# Reading the interface between a nanobody and a fungal DRBM protein

The target is a DRBM domain-containing protein from the fungal family Phanerochaetaceae, and the sequence here may be just one domain of it.

Target sequence: MAEPTHWRLQLNNLLQISWGVHSLRWEQSQTGSQHSSPWVAVAFIQNVEWGRGQAHSLGAAKEEAARVAYRALYRHLYHVDP

The binder is a 118-residue nanobody (VHH).

Starting sequence: QVQLQESGGGLVQAGGSLRLSCAASGSTFGINIMGWYRQAPGKEREFVAAIIRGGGANYADSVKGRFTISRDNAKNTVYLQMNSLKPEDTAVYYCAVLKERPYAGVYWGQGTQVTVSS

Predicted starting complex, target first:
Amino acid sequence: MAEPTHWRLQLNNLLQISWGVHSLRWEQSQTGSQHSSPWVAVAFIQNVEWGRGQAHSLGAAKEEAARVAYRALYRHLYHVDP
Amino acid sequence: QVQLQESGGGLVQAGGSLRLSCAASGSTFGINIMGWYRQAPGKEREFVAAIIRGGGANYADSVKGRFTISRDNAKNTVYLQMNSLKPEDTAVYYCAVLKERPYAGVYWGQGTQVTVSS
């Protein structure tokens, strides 16, 4: 079994102890044709784009977007990489 | 499980100071972020300050310059020095920690009352 890095969970936890989980919303889309990475997900925090991901599934796209957002938010709040 | 024990709350006159402490015990491996939050009657809980293991800190605008967060990593304890207190600072103050693993999550204390009289 893969040991997943639960980036959406980690982003939610970081927000819970900072700007609040309710500040997060998602936008997603699927590209028009079947290809290797059709899904795009974008994480908005306080209505600003903080992360974006593209992947073969929506879940994987959201995980990548959450990873990017988590790292950006952490650096913004604490001025070092996590 | 992580248990959090807050102390140092009380009644103080405006302009005064208080120092809050919160000690984490139990399964404390993986605690990266420790912080303080407050909730006044009729209001939502709000962020006050948080500090990472390396010492970087983040403050709410309403407390910058008046409150200082610090931590003692050896004791798994976070402190909030509150100076120049105002009646608007009256609230229940909660300690919280973010534990990354095992059992990732945010863990909350039970709160300590701070009352600032004018």
């Amino acid at each position: 079994m893969a040991e997943p890095t639960h980036w959406r969970l980690q982003l939610n936890n970081l927000l819970q102890i900072s700007w609040g989980v309710h500040s997060l919303r998602w936008e997603q889309s699927q590209t028009g044709s079947q290809h290797s990475s059709p899904w795009v997900a974008v994480a908005f925090i306080q209505n600003v784009e903080w992360g974006r991901g593209q992947a073969h599934s929506l879940g994987a796209a959201k995980e990548e977007a959450a990873r990017v957002a988590y790292r950006a938010l952490y650096r913004h709040l604490y001025h070092v990489d996590p | 499980q992580v248990q959090l024990q807050e102390s140092g709350g009380g009644l103080v006159q405006a302009g005064g100071s208080l120092r809050l402490s919160c000690a984490a015990s139990g399964s404390t491996f993986g605690i990266n972020i420790m912080g303080w939050y407050r909730q006044a009657p009729g209001k939502e809980r709000e962020f006050v300050a948080a500090i990472i293991r390396g010492g970087g800190a983040n403050y709410a605008d309403s407390v910058k310059g008046r409150f200082t967060i610090s931590r003692d990593n050896a004791k798994n304890t976070v402190y909030l020095q509150m100076n120049s207190l105002k009646p608007e600072d009256t609230a229940v103050y909660y300690c919280a920690v973010l534990k990354e693993r095992p059992y990732a999550g945010v863990y909350w204390g039970q709160g300590t009352q701070v009352t600032v009289s004018s």

Residues are numbered sequentially along each chain, not by an antibody scheme. The target's site includes the helical residues L9, Q10, N13, L14, Q16, I17, Y70, Y74, L77 and Y78, along with the loop residues T5, S18, H79 and V80.

All structures and binding changes here are computed, not measured. Every mutation is in the binder, and each mutant is built from and compared with the reference, the best design so far.

## 1. R101P

If R101P is engineered into this binder, the target is predicted to find it an essentially unchanged partner. R101, in CDR3, has no consistent contact with the target, while proline rests against target Q10. Proline also restricts the loop's backbone, but neither feature brings a net benefit here. The starting design remains the reference.

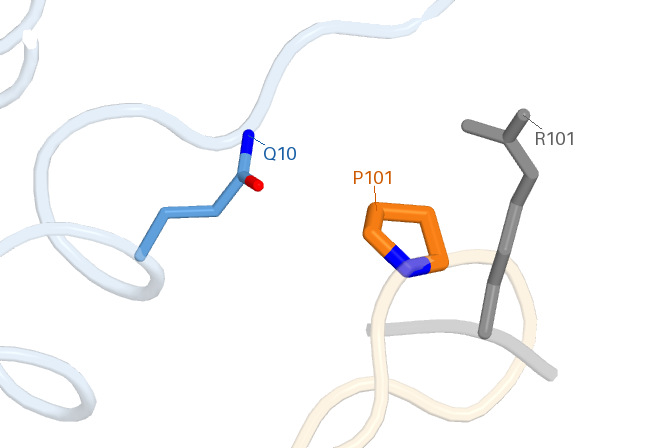
R101P beside target Q10, with the old side chain in gray, the new one in orange and target residues in blue. The close-ups each come from a single predicted structure, whose polar contacts are dashed; the text goes by what most predictions agree on, which may be fewer bonds.

## 2. A96G/G105S/V106E

It seems that A96G/G105S/V106E is highly unfavorable to predicted binding. In the reference's CDR3, A96 grazes target I17, G105 grazes target N13, and V106 sits against target N13 and Q16. The mutant cannot be placed reliably on the target, so there are no new contacts to read. A charge replacing the packed valine could be costly, but the three mutations cannot be separated. None is kept.

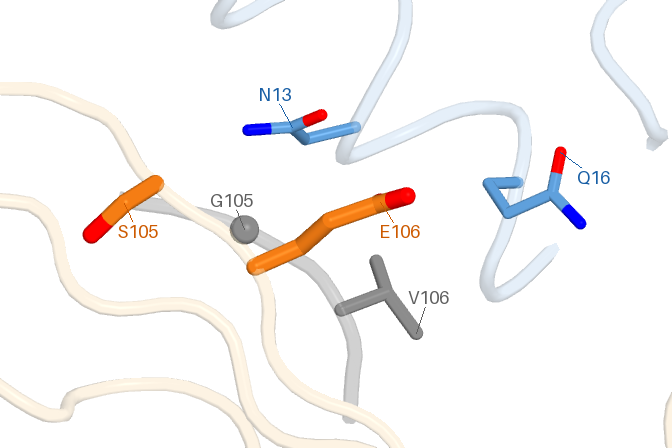
G105S and V106E near target N13 and Q16.

## 3. L98Q/E100M/V106Y

L98Q/E100M/V106Y is a large loss for modelled binding. The original CDR3 lays L98 against target N13 and I17, hydrogen-bonds to target Y70 through E100, and meets target N13 and Q16 with V106. The mutations make the first position polar, remove the second's carboxylate and greatly enlarge the third. Any of these might be responsible, and with no trustworthy model of the complex we cannot tell which. The reference stands.

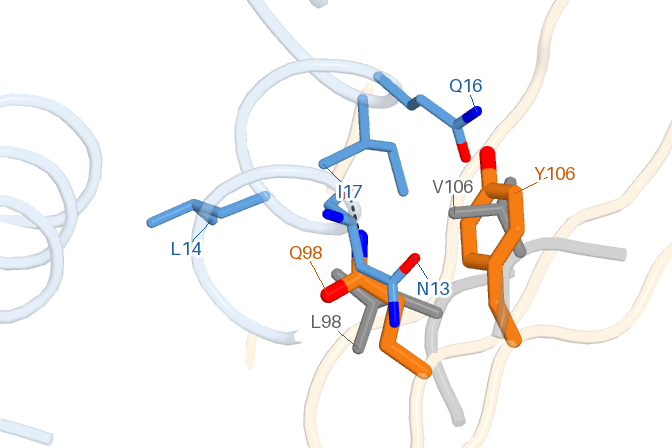
L98Q and V106Y with target N13, L14, Q16 and I17.

## 4. L98V

The likely effect of L98V is that predicted binding gets neither stronger nor weaker. The shorter valine still reaches target I17 but no longer N13. Two framework hydrogen bonds disappear, from binder Y37 to the target I17 backbone and from binder W108 to target Q16. Meanwhile, binder Y37 gains packing with target Q16, and binder A50 with target I17. These changes may offset each other, and leucine stays.

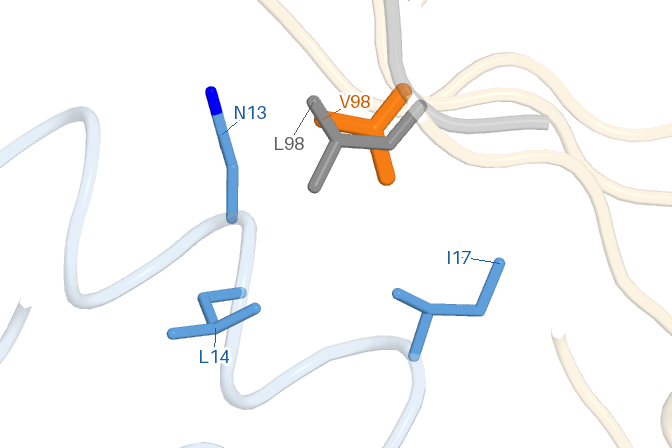
L98V facing target N13, L14 and I17.

## 5. G56W

With G56W engineered into the binder, the target is expected to find it much the same partner. G56, in CDR2, only skims target Y78, whereas tryptophan spreads across target Y78, H79 and V80. There is evidently room for a large ring in the model, yet covering more surface does not by itself improve a design. The mutation is not adopted.

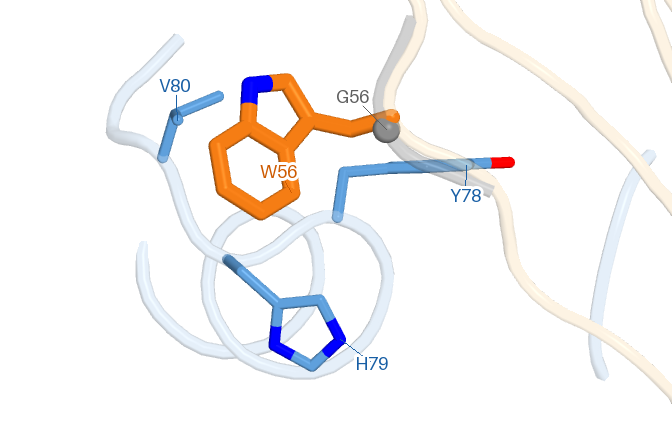
G56W alongside target Y78, H79 and V80.

## 6. L98I

L98I appears unfavorable to computed binding. Isoleucine meets the same target residues as leucine, N13 and I17, so the contacts do not explain the drop. Branching next to the backbone cannot be the whole answer either, since valine shares that feature and is tolerated. Leucine is retained.

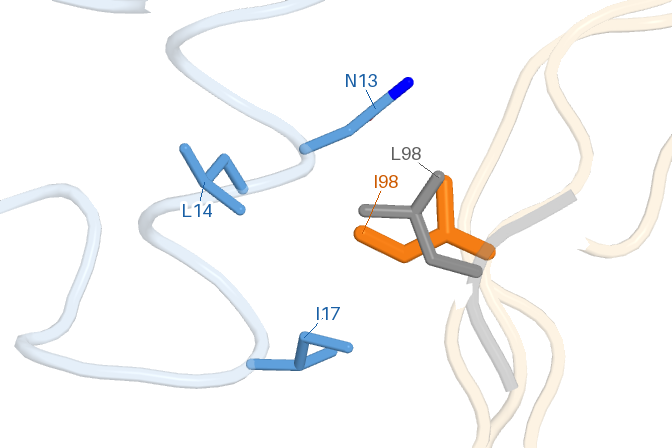
L98I against target N13, L14 and I17.

## 7. V106I

V106I is a predicted loss for binding. Isoleucine keeps valine's contacts with target N13 and Q16, but nearby binder W108 loses its hydrogen bond to Q16. The added carbon may disturb the fit along this helix. The missing bond is only a partial explanation, because L98V loses it too without an overall penalty. The reference keeps valine.

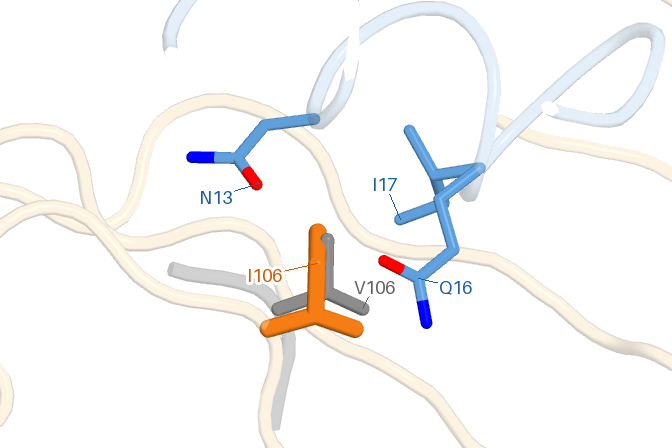
V106I with target N13, Q16 and I17.

## 8. V106M

The expected effect of V106M is that binding gets weaker. The long, flexible methionine touches target Q16 and I17 instead of N13 and Q16. Binder A50 gains contact with target I17, but binder L98 loses it, and the hydrogen bonds from binder Y37 and W108 both vanish. Extra length here seems to displace the neighbors, and the mutant is set aside.

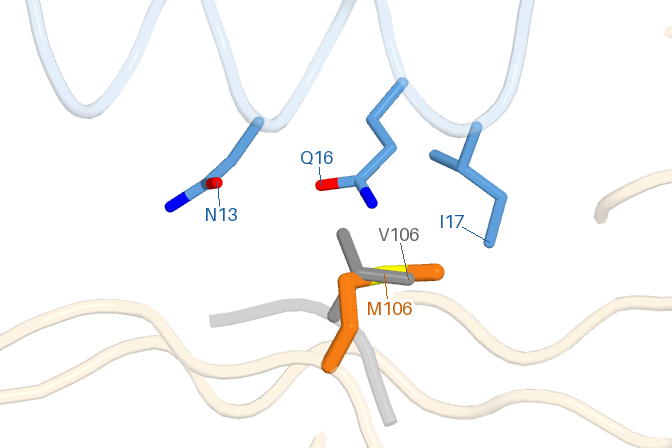
V106M near target N13, Q16 and I17.

## 9. G105Y

If G105Y is introduced, the target is predicted to find the binder a looser partner. Despite its size, tyrosine only brushes target N13, as glycine does. Binder V106 gains contact with target I17, and binder W108 with target Q16, so the contacts offer no clear reason for the decline. CDR3 may need glycine's backbone freedom here. G105 stays.

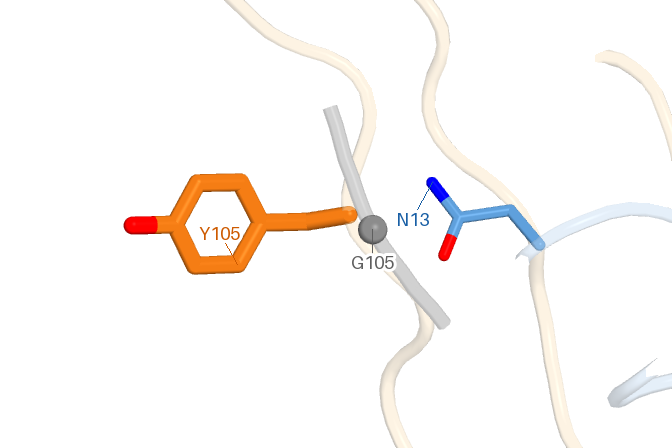
G105Y next to target N13.

## 10. N32W

Placed in the reference, N32W seems unfavorable to modelled binding. N32, in CDR1, has no stable partner on the target, while tryptophan lies against target Y74. Pairing aromatic rings can be productive, but here the bulk may cost more than the contact returns. The mutation is dropped.

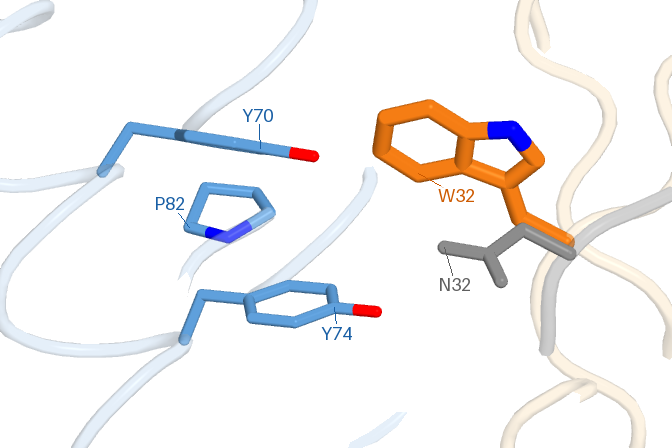
N32W among target Y70, Y74 and P82.

## 11. V106L

V106L is a loss for computed binding. Leucine holds on to target Q16 but gives up N13. As with methionine, binder L98 parts from target I17, and binder Y37 and W108 lose their hydrogen bonds. Isoleucine, methionine and leucine all fare worse despite being hydrophobic, which suggests a space suited to nothing larger than valine. V106 remains.

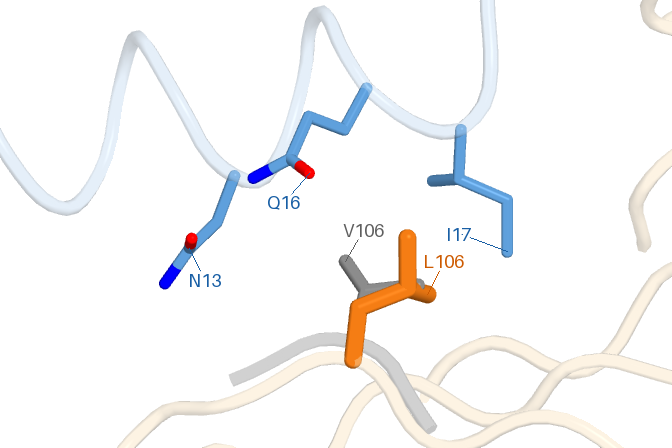
V106L beside target N13, Q16 and I17.

## 12. N58R

The predicted effect of N58R is that binding gets stronger. N58, in CDR2, rests against target L77 and Y78. Arginine preserves those contacts, reaches target S18, and hydrogen-bonds to both target Y78 and the target I17 backbone. Its length and hydrogen-bond donors plausibly let it bridge the two helical stretches of the site. In CDR3, L98 also gains contact with target L14, and V106 with target I17. This mutant becomes the reference.

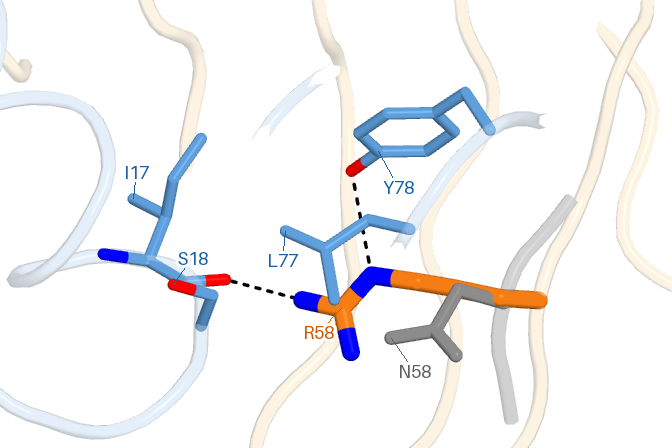
N58R with target I17, S18, L77 and Y78.

## 13. I52L

If I52L is engineered into the new reference, the target is expected to find it a far looser partner. In this background, I52 of CDR2 leans on target Y78, while leucine touches both Y74 and Y78. The contacts do not account for so large a fall. The two side chains are isomers, so their different branching may matter to the fit or to the loop's shape. I52 is kept.

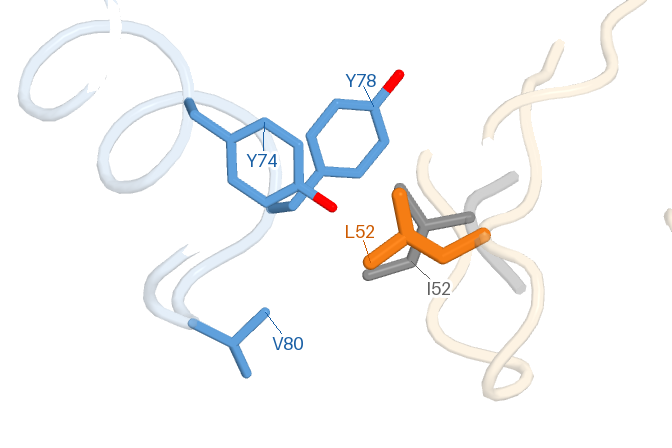
I52L near target Y74, Y78 and V80.

## 14. N32D

It seems that N32D is favorable to predicted binding. Where asparagine has no lasting contact, aspartate both nestles against target Y74 and hydrogen-bonds to it. A carboxylate is a good acceptor for a tyrosine hydroxyl and adds no bulk relative to asparagine. Since tryptophan also reaches Y74 but does worse, the compact polar interaction is the likelier source of the benefit. The reference is now N32D/N58R.

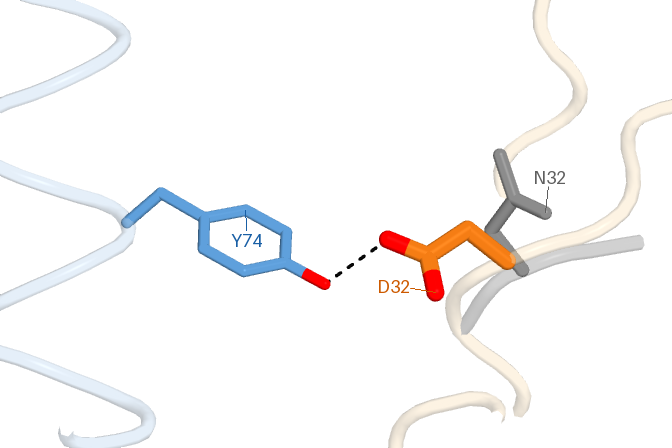
N32D facing target Y74.

## 15. D32F

D32F is a large loss for modelled binding. Phenylalanine gives up aspartate's hydrogen bond and packing with target Y74, making only a glancing contact with target Y70. Neighboring binder I33 loses touch with Y74 as well. Together with N32W, this suggests that position 32 is poorly suited to a bulky ring. D32 stays.

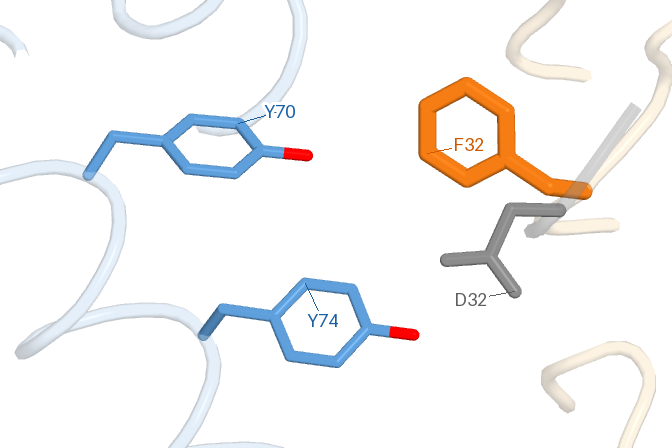
D32F with target Y70 and Y74.

## 16. G56N/E100L/R101P

The likely effect of G56N/E100L/R101P is that computed binding gets stronger. In CDR2, asparagine turns glycine's faint contact with target Y78 into packing and a hydrogen bond to its backbone. In CDR3, E100 by now only skims target Q10 and Y70, and leucine does the same. Proline trades R101's fleeting contacts with target E3, P4 and T5 for a seat against target Q10.

The new hydrogen bond is a tempting explanation, especially as R101P alone is neutral in the starting design. However, no mutant isolates G56N or E100L, and the background has changed, so the credit belongs to the set. All three are carried forward.

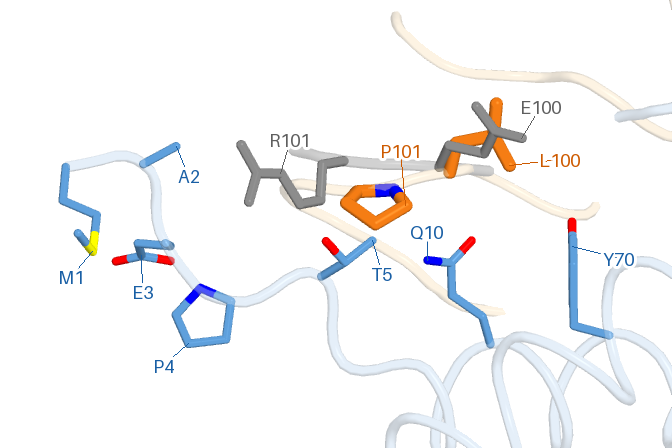
E100L and R101P near target Q10, Y70 and the N-terminal residues M1 to T5.

## What the target wants

The best design is N32D/G56N/N58R/E100L/R101P. It has a confidently modelled interface and is predicted to bind far better than the starting nanobody.

Final sequence: QVQLQESGGGLVQAGGSLRLSCAASGSTFGIDIMGWYRQAPGKEREFVAAIIRGGNARYADSVKGRFTISRDNAKNTVYLQMNSLKPEDTAVYYCAVLKLPPYAGVYWGQGTQVTVSS

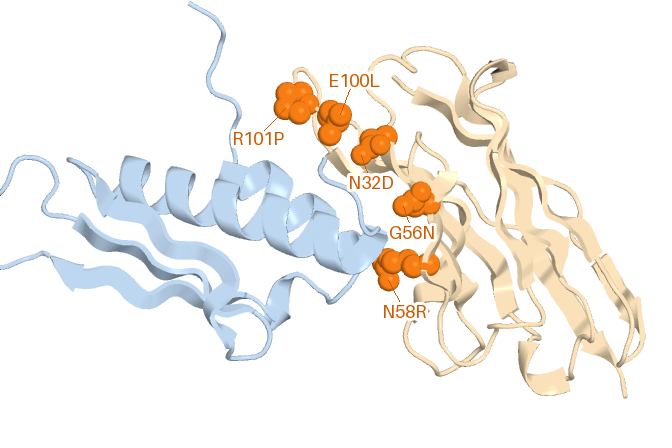
The whole final complex, with the target in pale blue, the binder in pale orange and side chains that differ from the start as orange spheres.

The predictions favor a closely fitted hydrophobic center. Binder I33, A50 and I52 cover target Y78, with I33 and I52 also meeting Y74. Binder I33, Y37, L98 and V106 surround target I17. Shape matters here: position 52 prefers isoleucine to leucine, position 98 takes leucine or valine over isoleucine, and position 106 does best with valine.

Around that center, the predictions favor well-placed polar groups: aspartate at binder position 32 for target Y74, and arginine at 58 to link target Y78 with the I17 backbone. Binder N56, L100 and P101 are supported only as a group. Framework residues contribute too, with Y37 hydrogen-bonding to the backbone of target I17 and S18, and W108 to target Q16, although neither is tested by mutation.

The predictions argue against bulky rings at binder position 32, tyrosine in place of G105, and enlarging V106. Extra contact alone is a poor guide, since G56W, N32W and I52L each touch more of the target without improving predicted binding.